Shaping a minibinder for a Eubacteriales methyltransferase

The starting design is a 94-residue minibinder that sets two helices and a pair of strands against a methyltransferase from Eubacteriales. None of these binders has been made or tested: structures and outcomes alike are computed.

Target sequence: MNKLTIEIYLPAVLQRFDVQVPADMKLSQITQLVSEALAQLSGSLYSADTFPILCDQKSGEILNINMTAWDLGLRNGSRLMLI

Starting design: MSRRRRRREELEEFREALERFLRRLRREGRRASPRLRRRAELLLELFEIALSTGDAESFRVRIEIEPNGKVRVRKIRRVGGGEEEEEEEEIELD

In silico complex, binder last:
């Protein structure tokens, strides 16, 4: 199964995280799993109870959550921001 | 010194990303979520305060998502003294 390692910037904790995801996983599931993991790791500095949004870090474009990482054209080293 | 410089450069990159996102939201006008706009504006204000006060501990976290949805987290901490020491902590979520 193909996996991608992407970089996600989380402004709420001023940190960048490396995230390895299955390329065929939908972004909606990736967003949910990542936001839950970061909420646990941050010790309450970040909350996953708001509708988290993944966007392209450079353009600011909000990514379509119904597409997989592969469909979105993500590759190793892609930079995203979780708001 | 170089760790502080690298962290400062990273934080400037983060600020620019957040500013680009906020500019995009402003251009969308009424279609942009007011909640998301306020959140982005608050984060930028807090970021400016954090940048001016300086020091945040740097560490690396890798999140690994398996095809079945299981999530594992590996936390890698840098240790002072000029050498990196890896500490792996695996956390299973769900």
């Amino acid at each position: 199964m193909n996996k991608l390692t992407i970089e996600i910037y989380l402004p709420a904790v001023l940190q960048r995280f490396d995230v390895q995801v299955p390329a065929d996983m939908k972004l909606s599931q990736i967003t949910q799993l990542v936001s839950e993991a970061l909420a646990q790791l941050s010790g309450s500095l970040y909350s996953a109870d708001t509708f988290p949004i993944l966007c392209d870090q450079k353009s600011g474009e909000i990514l379509n959550i119904n597409m997989t990482a592969w469909d979105l054209g993500l590759r190793n080293g892609s930079r995203l921001m979780l708001i | 010194m170089s760790r502080r410089r690298r962290r400062r450069e990273e934080l400037e990159e983060f600020r620019e990303a957040l500013e680009r996102f906020l500019r995009r939201l402003r251009r969308e006008g009424r279609r942009a979520s007011p909640r998301l706009r306020r959140r982005a504006e608050l984060l930028l204000e807090l970021f400016e305060i954090a940048l001016s006060t300086g020091d945040a501990e740097s560490f690396r976290v890798r999140i690994e998502i398996e095809p079945n949805g299981k999530v594992r987290v590996r936390k890698i901490r840098r240790v002072g003294g000029g050498e990196e020491e890896e500490e792996e902590e695996e956390i299973e979520l769900d």

The binder's first helix lays F14, A17, L18 and F21 across a surface that includes target Y9, P11, I62 and M81, while its second helix reaches target A12, L14 and I83. Its first strand, through V61, I63 and I65, pairs backbone to backbone with target D18 and Q20. Each candidate is built from the best design so far and compared with it.

1. R7→H + D55→F + I63→M is predicted to neither help nor hurt binding. Methionine keeps the strand pairing and reaches target F17, V34 and A37, and the new loop phenylalanine meets target L14. Histidine, however, drops arginine's hydrogen bond to the L14 backbone. Gains and losses may cancel, and the starting design stays.

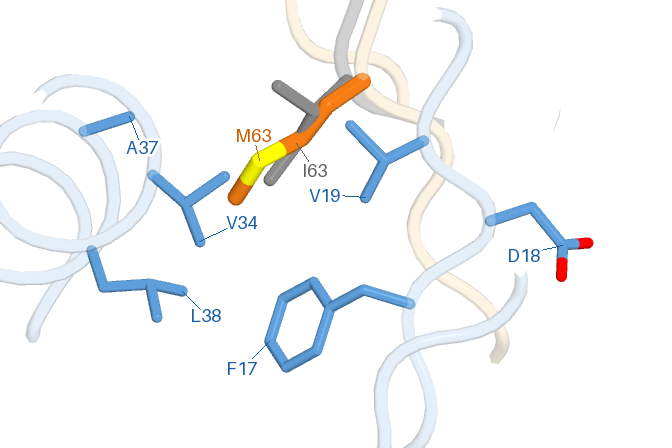
I63→M, with the old side chain gray, the new one orange, and target residues including F17, V19, V34 and A37 blue. Only one of the repeated predictions is pictured each time, with dashes for its possible hydrogen bonds; a bond that most other predictions lack is treated as absent in the text.

2. F21→H + R35→P + D94→E gives weaker predicted binding. Binder F21 had nestled among target C55, I62, M81 and I83, whereas the other two positions only grazed the target. Polar histidine may suit that greasy patch poorly, and proline may disturb the second helix, but the candidate cannot be placed reliably enough to say.

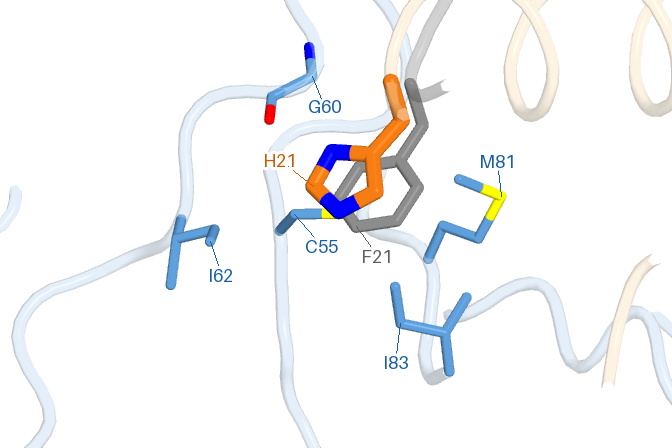
F21→H beside target C55, I62, M81 and I83.

3. With R24→Y + V61→N + R62→H, the modelled complex is likely tighter. Tyrosine retains arginine's contacts with target G60 and E61 and adds I62, a plausible partner for an aromatic ring. Binder N61 preserves the strand pairing, while H62 touches target D18 less than arginine did. No one substitution can take the credit, and all three carry forward.

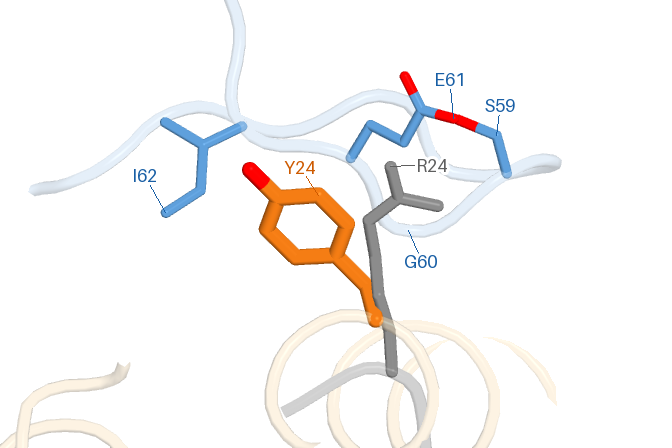
R24→Y beside target G60, E61 and I62.

4. F14→M + F47→V is computed to be strongly favorable. Methionine stays against target Y9, L14 and Q15 but leaves R16. Valine settles onto target L14, which the larger phenylalanine only brushed, and nearby binder L43 and L46 gain target I83 and A12, respectively. A smaller side chain may let the second helix seat better. Both substitutions are kept.

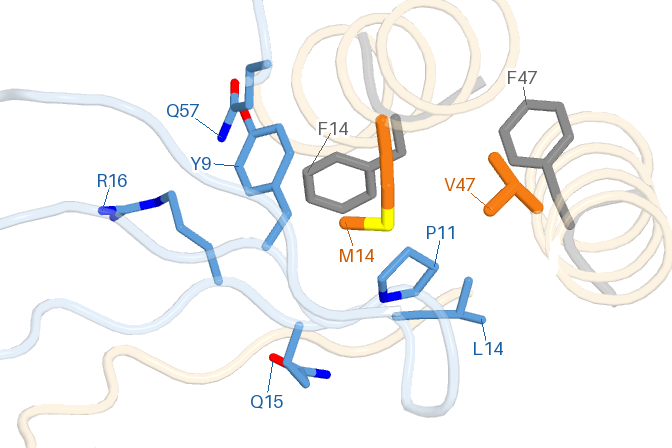
F14→M + F47→V near target Y9, P11, L14 and Q15.

5. V47→F + I65→P is predicted to hurt binding. The restored phenylalanine touches target P11 and L14, while binder L43 loses target I83. Proline has no amide hydrogen, so the backbone bond to target Q20 disappears, and contacts with target P22, M25 and I30 go too. Frayed strand pairing is a plausible cause, though bulk at position 47 may contribute.

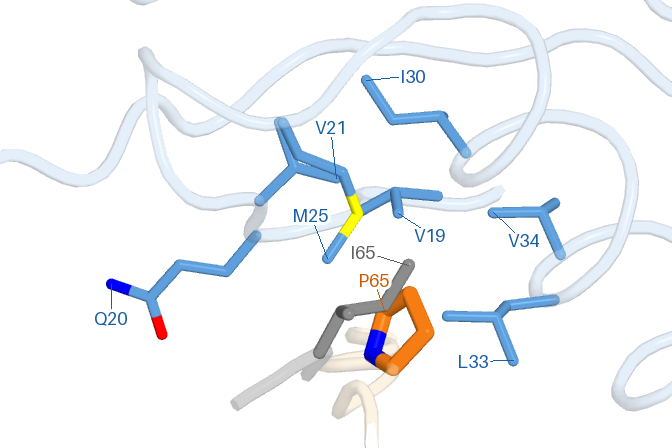
I65→P near target V19, Q20, V21 and L33.

6. Against the best design so far, A17→Y + R39→V + E64→Q is predicted to bind far more weakly. Tyrosine adds target Y9 to alanine's contacts, and glutamine hydrogen-bonds to target Q20. Valine gives up arginine's bond to the target F51 backbone and scarcely reaches I83. That loss, or crowding where small alanine sat, could explain the drop.

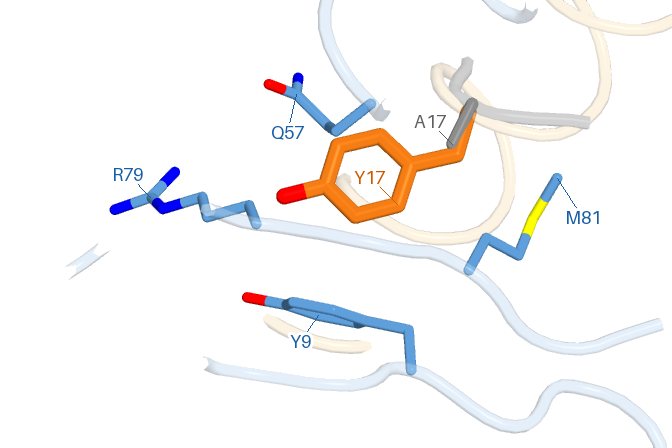
A17→Y among target Y9, Q57, R79 and M81.

7. The modelled complex bearing M14→F is likely no tighter or looser. Phenylalanine covers target Y9, L14 and Q15 as methionine does, and adds P11. Since this reversal costs nothing evident, valine at position 47 probably supplied most of candidate 4's gain. Binder M14 stays.

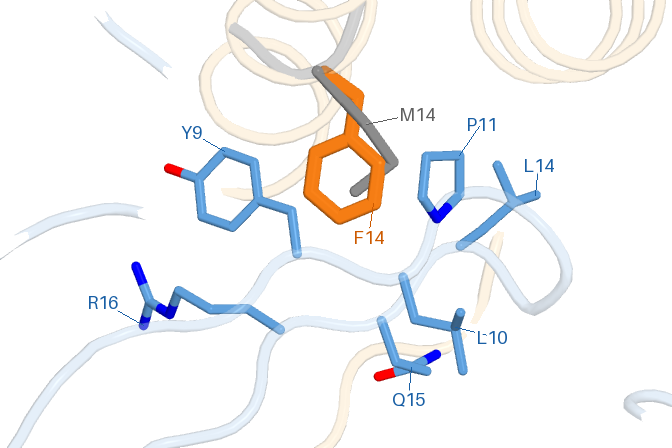
M14→F beside target Y9, P11, L14 and Q15.

8. R7→Y + Y24→N + N61→Q is computed to be unfavorable. Binder Y7 still bonds to the target L14 backbone. Binder N24 trades the ring's packing for hydrogen bonds to the backbone of target S59 and G60, while the longer Q61 keeps the strand pairing but loses asparagine's bond to the target R16 backbone. Either loss could matter.

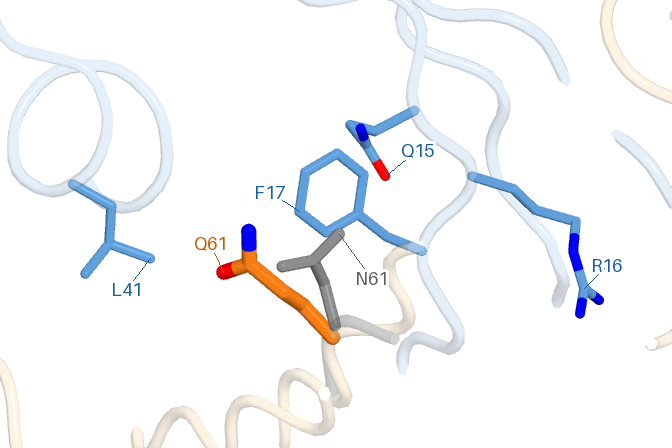
N61→Q near target Q15, R16 and F17.

9. F59→Y + E64→V + L93→F neither helps nor hurts predicted binding. Binder Y59 gains a backbone hydrogen bond with target Q15, valine rests on target Q20 as glutamate did, and F93 adds target L33. Binder N61 loses its bond to target R16, perhaps offsetting those gains. None is kept.

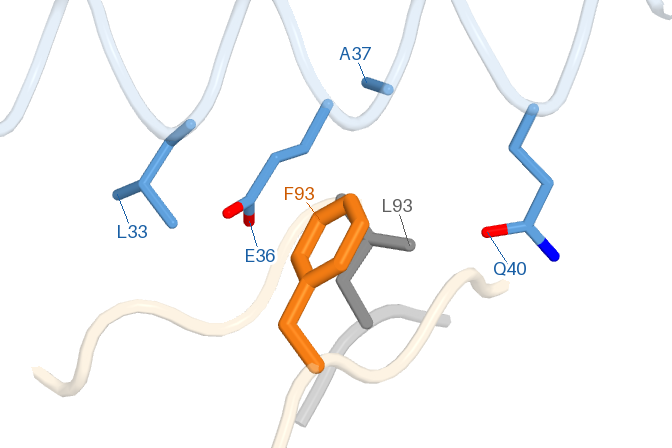
L93→F beside target L33, E36, A37 and Q40.

10. I63→M alone gives stronger predicted binding. Methionine preserves isoleucine's strand pairing and contacts with target F17 and V19, then extends to V34 and A37 on the target helix. Its longer, flexible chain probably fills this hydrophobic space better. In candidate 1, the accompanying substitutions or the different background may have hidden the benefit. M63 carries forward.

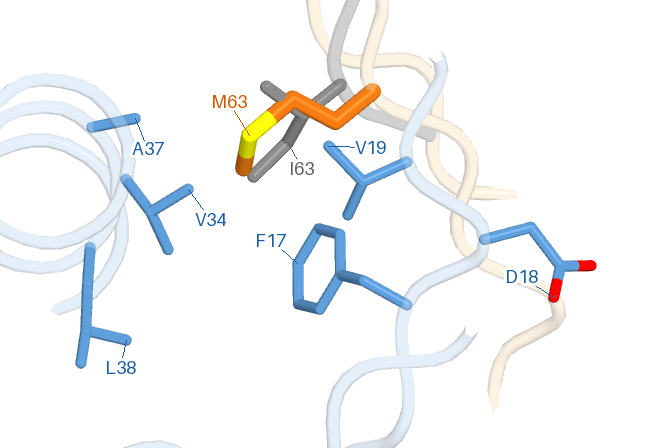
I63→M among target F17, V19, V34 and A37.

11. With E10→R + R20→Y + V47→T, the modelled complex is likely looser. Binder position 10 remains peripheral. Tyrosine stays against target K58 but lacks arginine's bond to the Q57 backbone, and threonine only skims target L14. Threonine is close to valine in size, so its polarity may be a problem, although the lost hydrogen bond could be equally responsible.

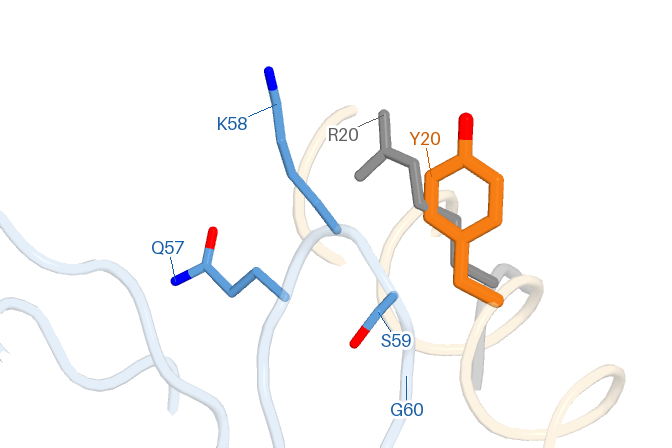
R20→Y beside target Q57 and K58.

12. R7→H + A17→P + I65→E is predicted to be unfavorable. The binder shifts, and histidine loses the bond to target L14. Glutamate gives up isoleucine's close fit against target V19, V21, M25 and L33, along with the backbone bond to Q20. Charge probably suits that hydrophobic site badly, and proline may strain the first helix despite keeping alanine's contacts.

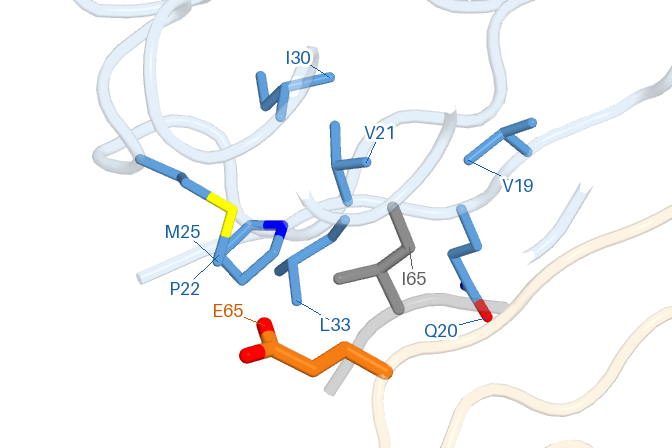
I65→E near target V21, P22, M25 and L33.

13. E64→T is expected to neither help nor hurt binding. Threonine lies against target Q20, which glutamate only grazes in the best design so far. Although threonine generally suits strands, the closer contact brings no evident benefit, and binder E64 stays.

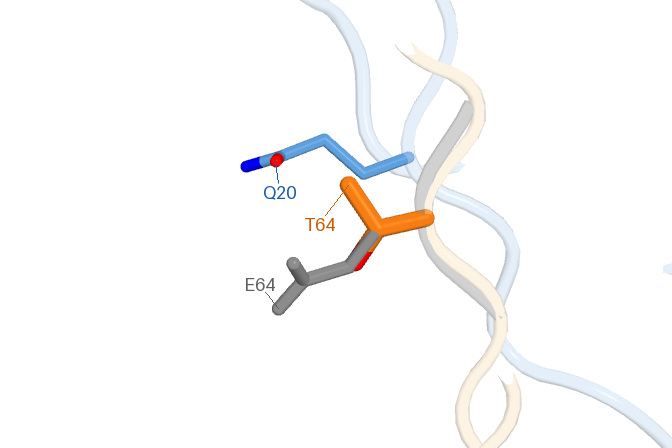
E64→T beside target Q20.

14. E57→L + F59→Y is equivalent to the best design so far in predicted binding. Binder position 57 makes no lasting contact as either residue. Tyrosine leans more fully on target Q15 than phenylalanine did, while binder A17 loses target Y9. Neither substitution is kept.

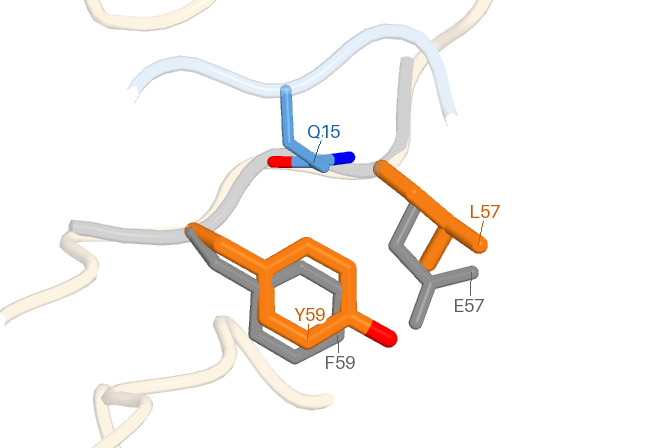
E57→L + F59→Y with target Q15.

15. With F59→Y alone, the modelled complex is likely just as tight as before. Both rings merely brush target Q15, so the added hydroxyl seems to have little to do at this edge of the interface.

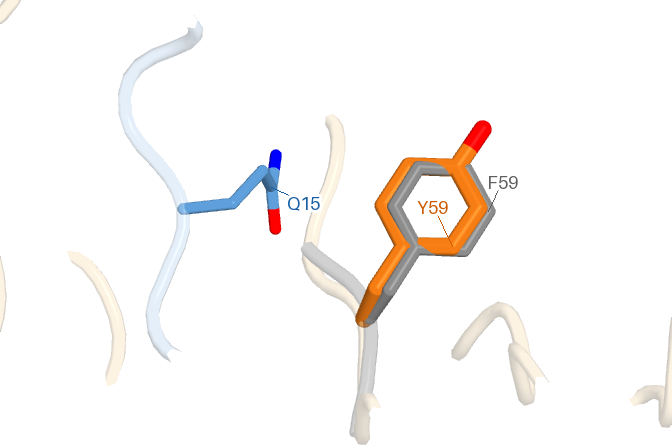
F59→Y beside target Q15.

16. E64→V + L93→F has no clear computed effect. Valine makes fuller contact with target Q20, while phenylalanine keeps leucine's contacts with target A37 and Q40 but loses E36. As in candidate 9, these positions appear to tolerate the changes without rewarding them.

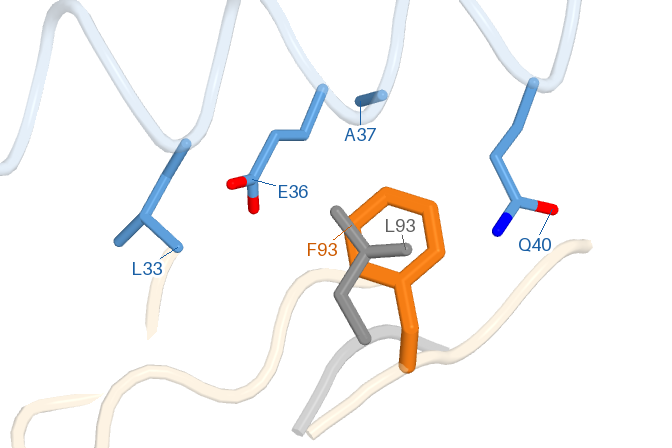
L93→F near target E36, A37 and Q40.

17. R7→H + F59→Y + E92→L leaves predicted binding about where it was. Histidine again loses the bond to the target L14 backbone, tyrosine rests on target Q15, and binder position 92 still has no steady partner. With candidate 1, this suggests that binder R7's hydrogen bond is dispensable or easily offset. None is kept.

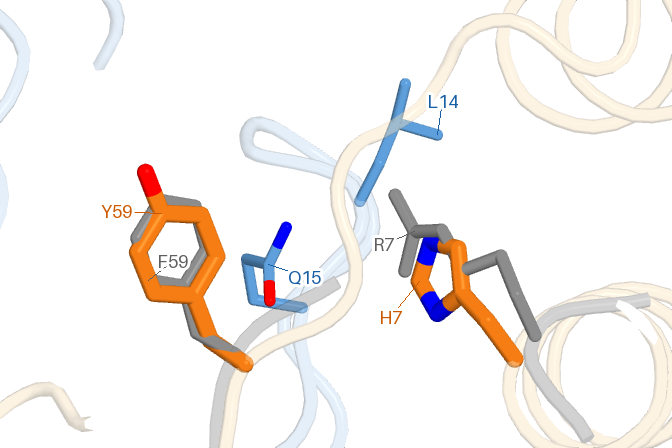
R7→H + F59→Y near target L14 and Q15.

The best design overall is candidate 10, which carries F14→M + R24→Y + F47→V + V61→N + R62→H + I63→M. It is predicted to bind far better than the start, with a confidently modelled interface.

Final design: MSRRRRRREELEEMREALERFLRYLRREGRRASPRLRRRAELLLELVEIALSTGDAESFRNHMEIEPNGKVRVRKIRRVGGGEEEEEEEEIELD

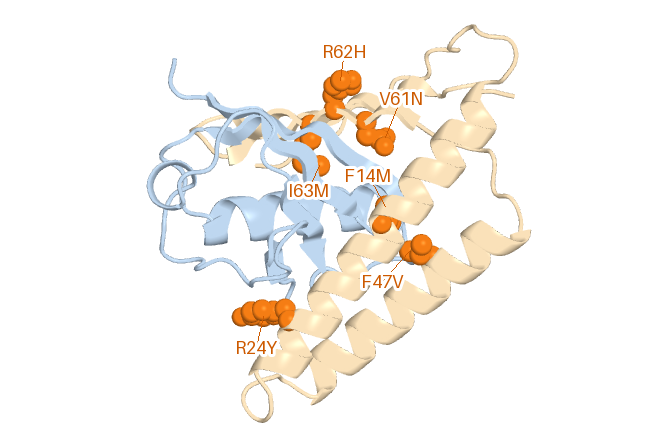
The final complex, with the target pale blue, the binder pale orange and side chains that differ from the start as orange spheres.

For this target, the predictions favor a binder strand that pairs with target D18 and Q20 and supplies hydrophobic side chains alongside. Methionine at binder position 63, reaching the target helix, is the one gain shown by a lone substitution. Isoleucine at 65 offers both nonpolar contact and a backbone hydrogen bond, and asparagine at 61 can bond to the target R16 backbone.

On the binder's helices, they favor a small hydrophobic residue at 47 against target L14, with either methionine or phenylalanine at 14. Aromatic rings at 21 and 24 near target I62, alanine at 17, and backbone-bonding arginines at 20 and 39 also look worth keeping, though that evidence comes from combined substitutions.

The changes tried at binder positions 57, 59, 64, 92 and 93 make little predicted difference. Those to avoid, each seen only alongside other substitutions, are proline or charge at 65, tyrosine or proline at 17, smaller or more polar replacements at 21 and 24, and a bulky or polar side chain at 47.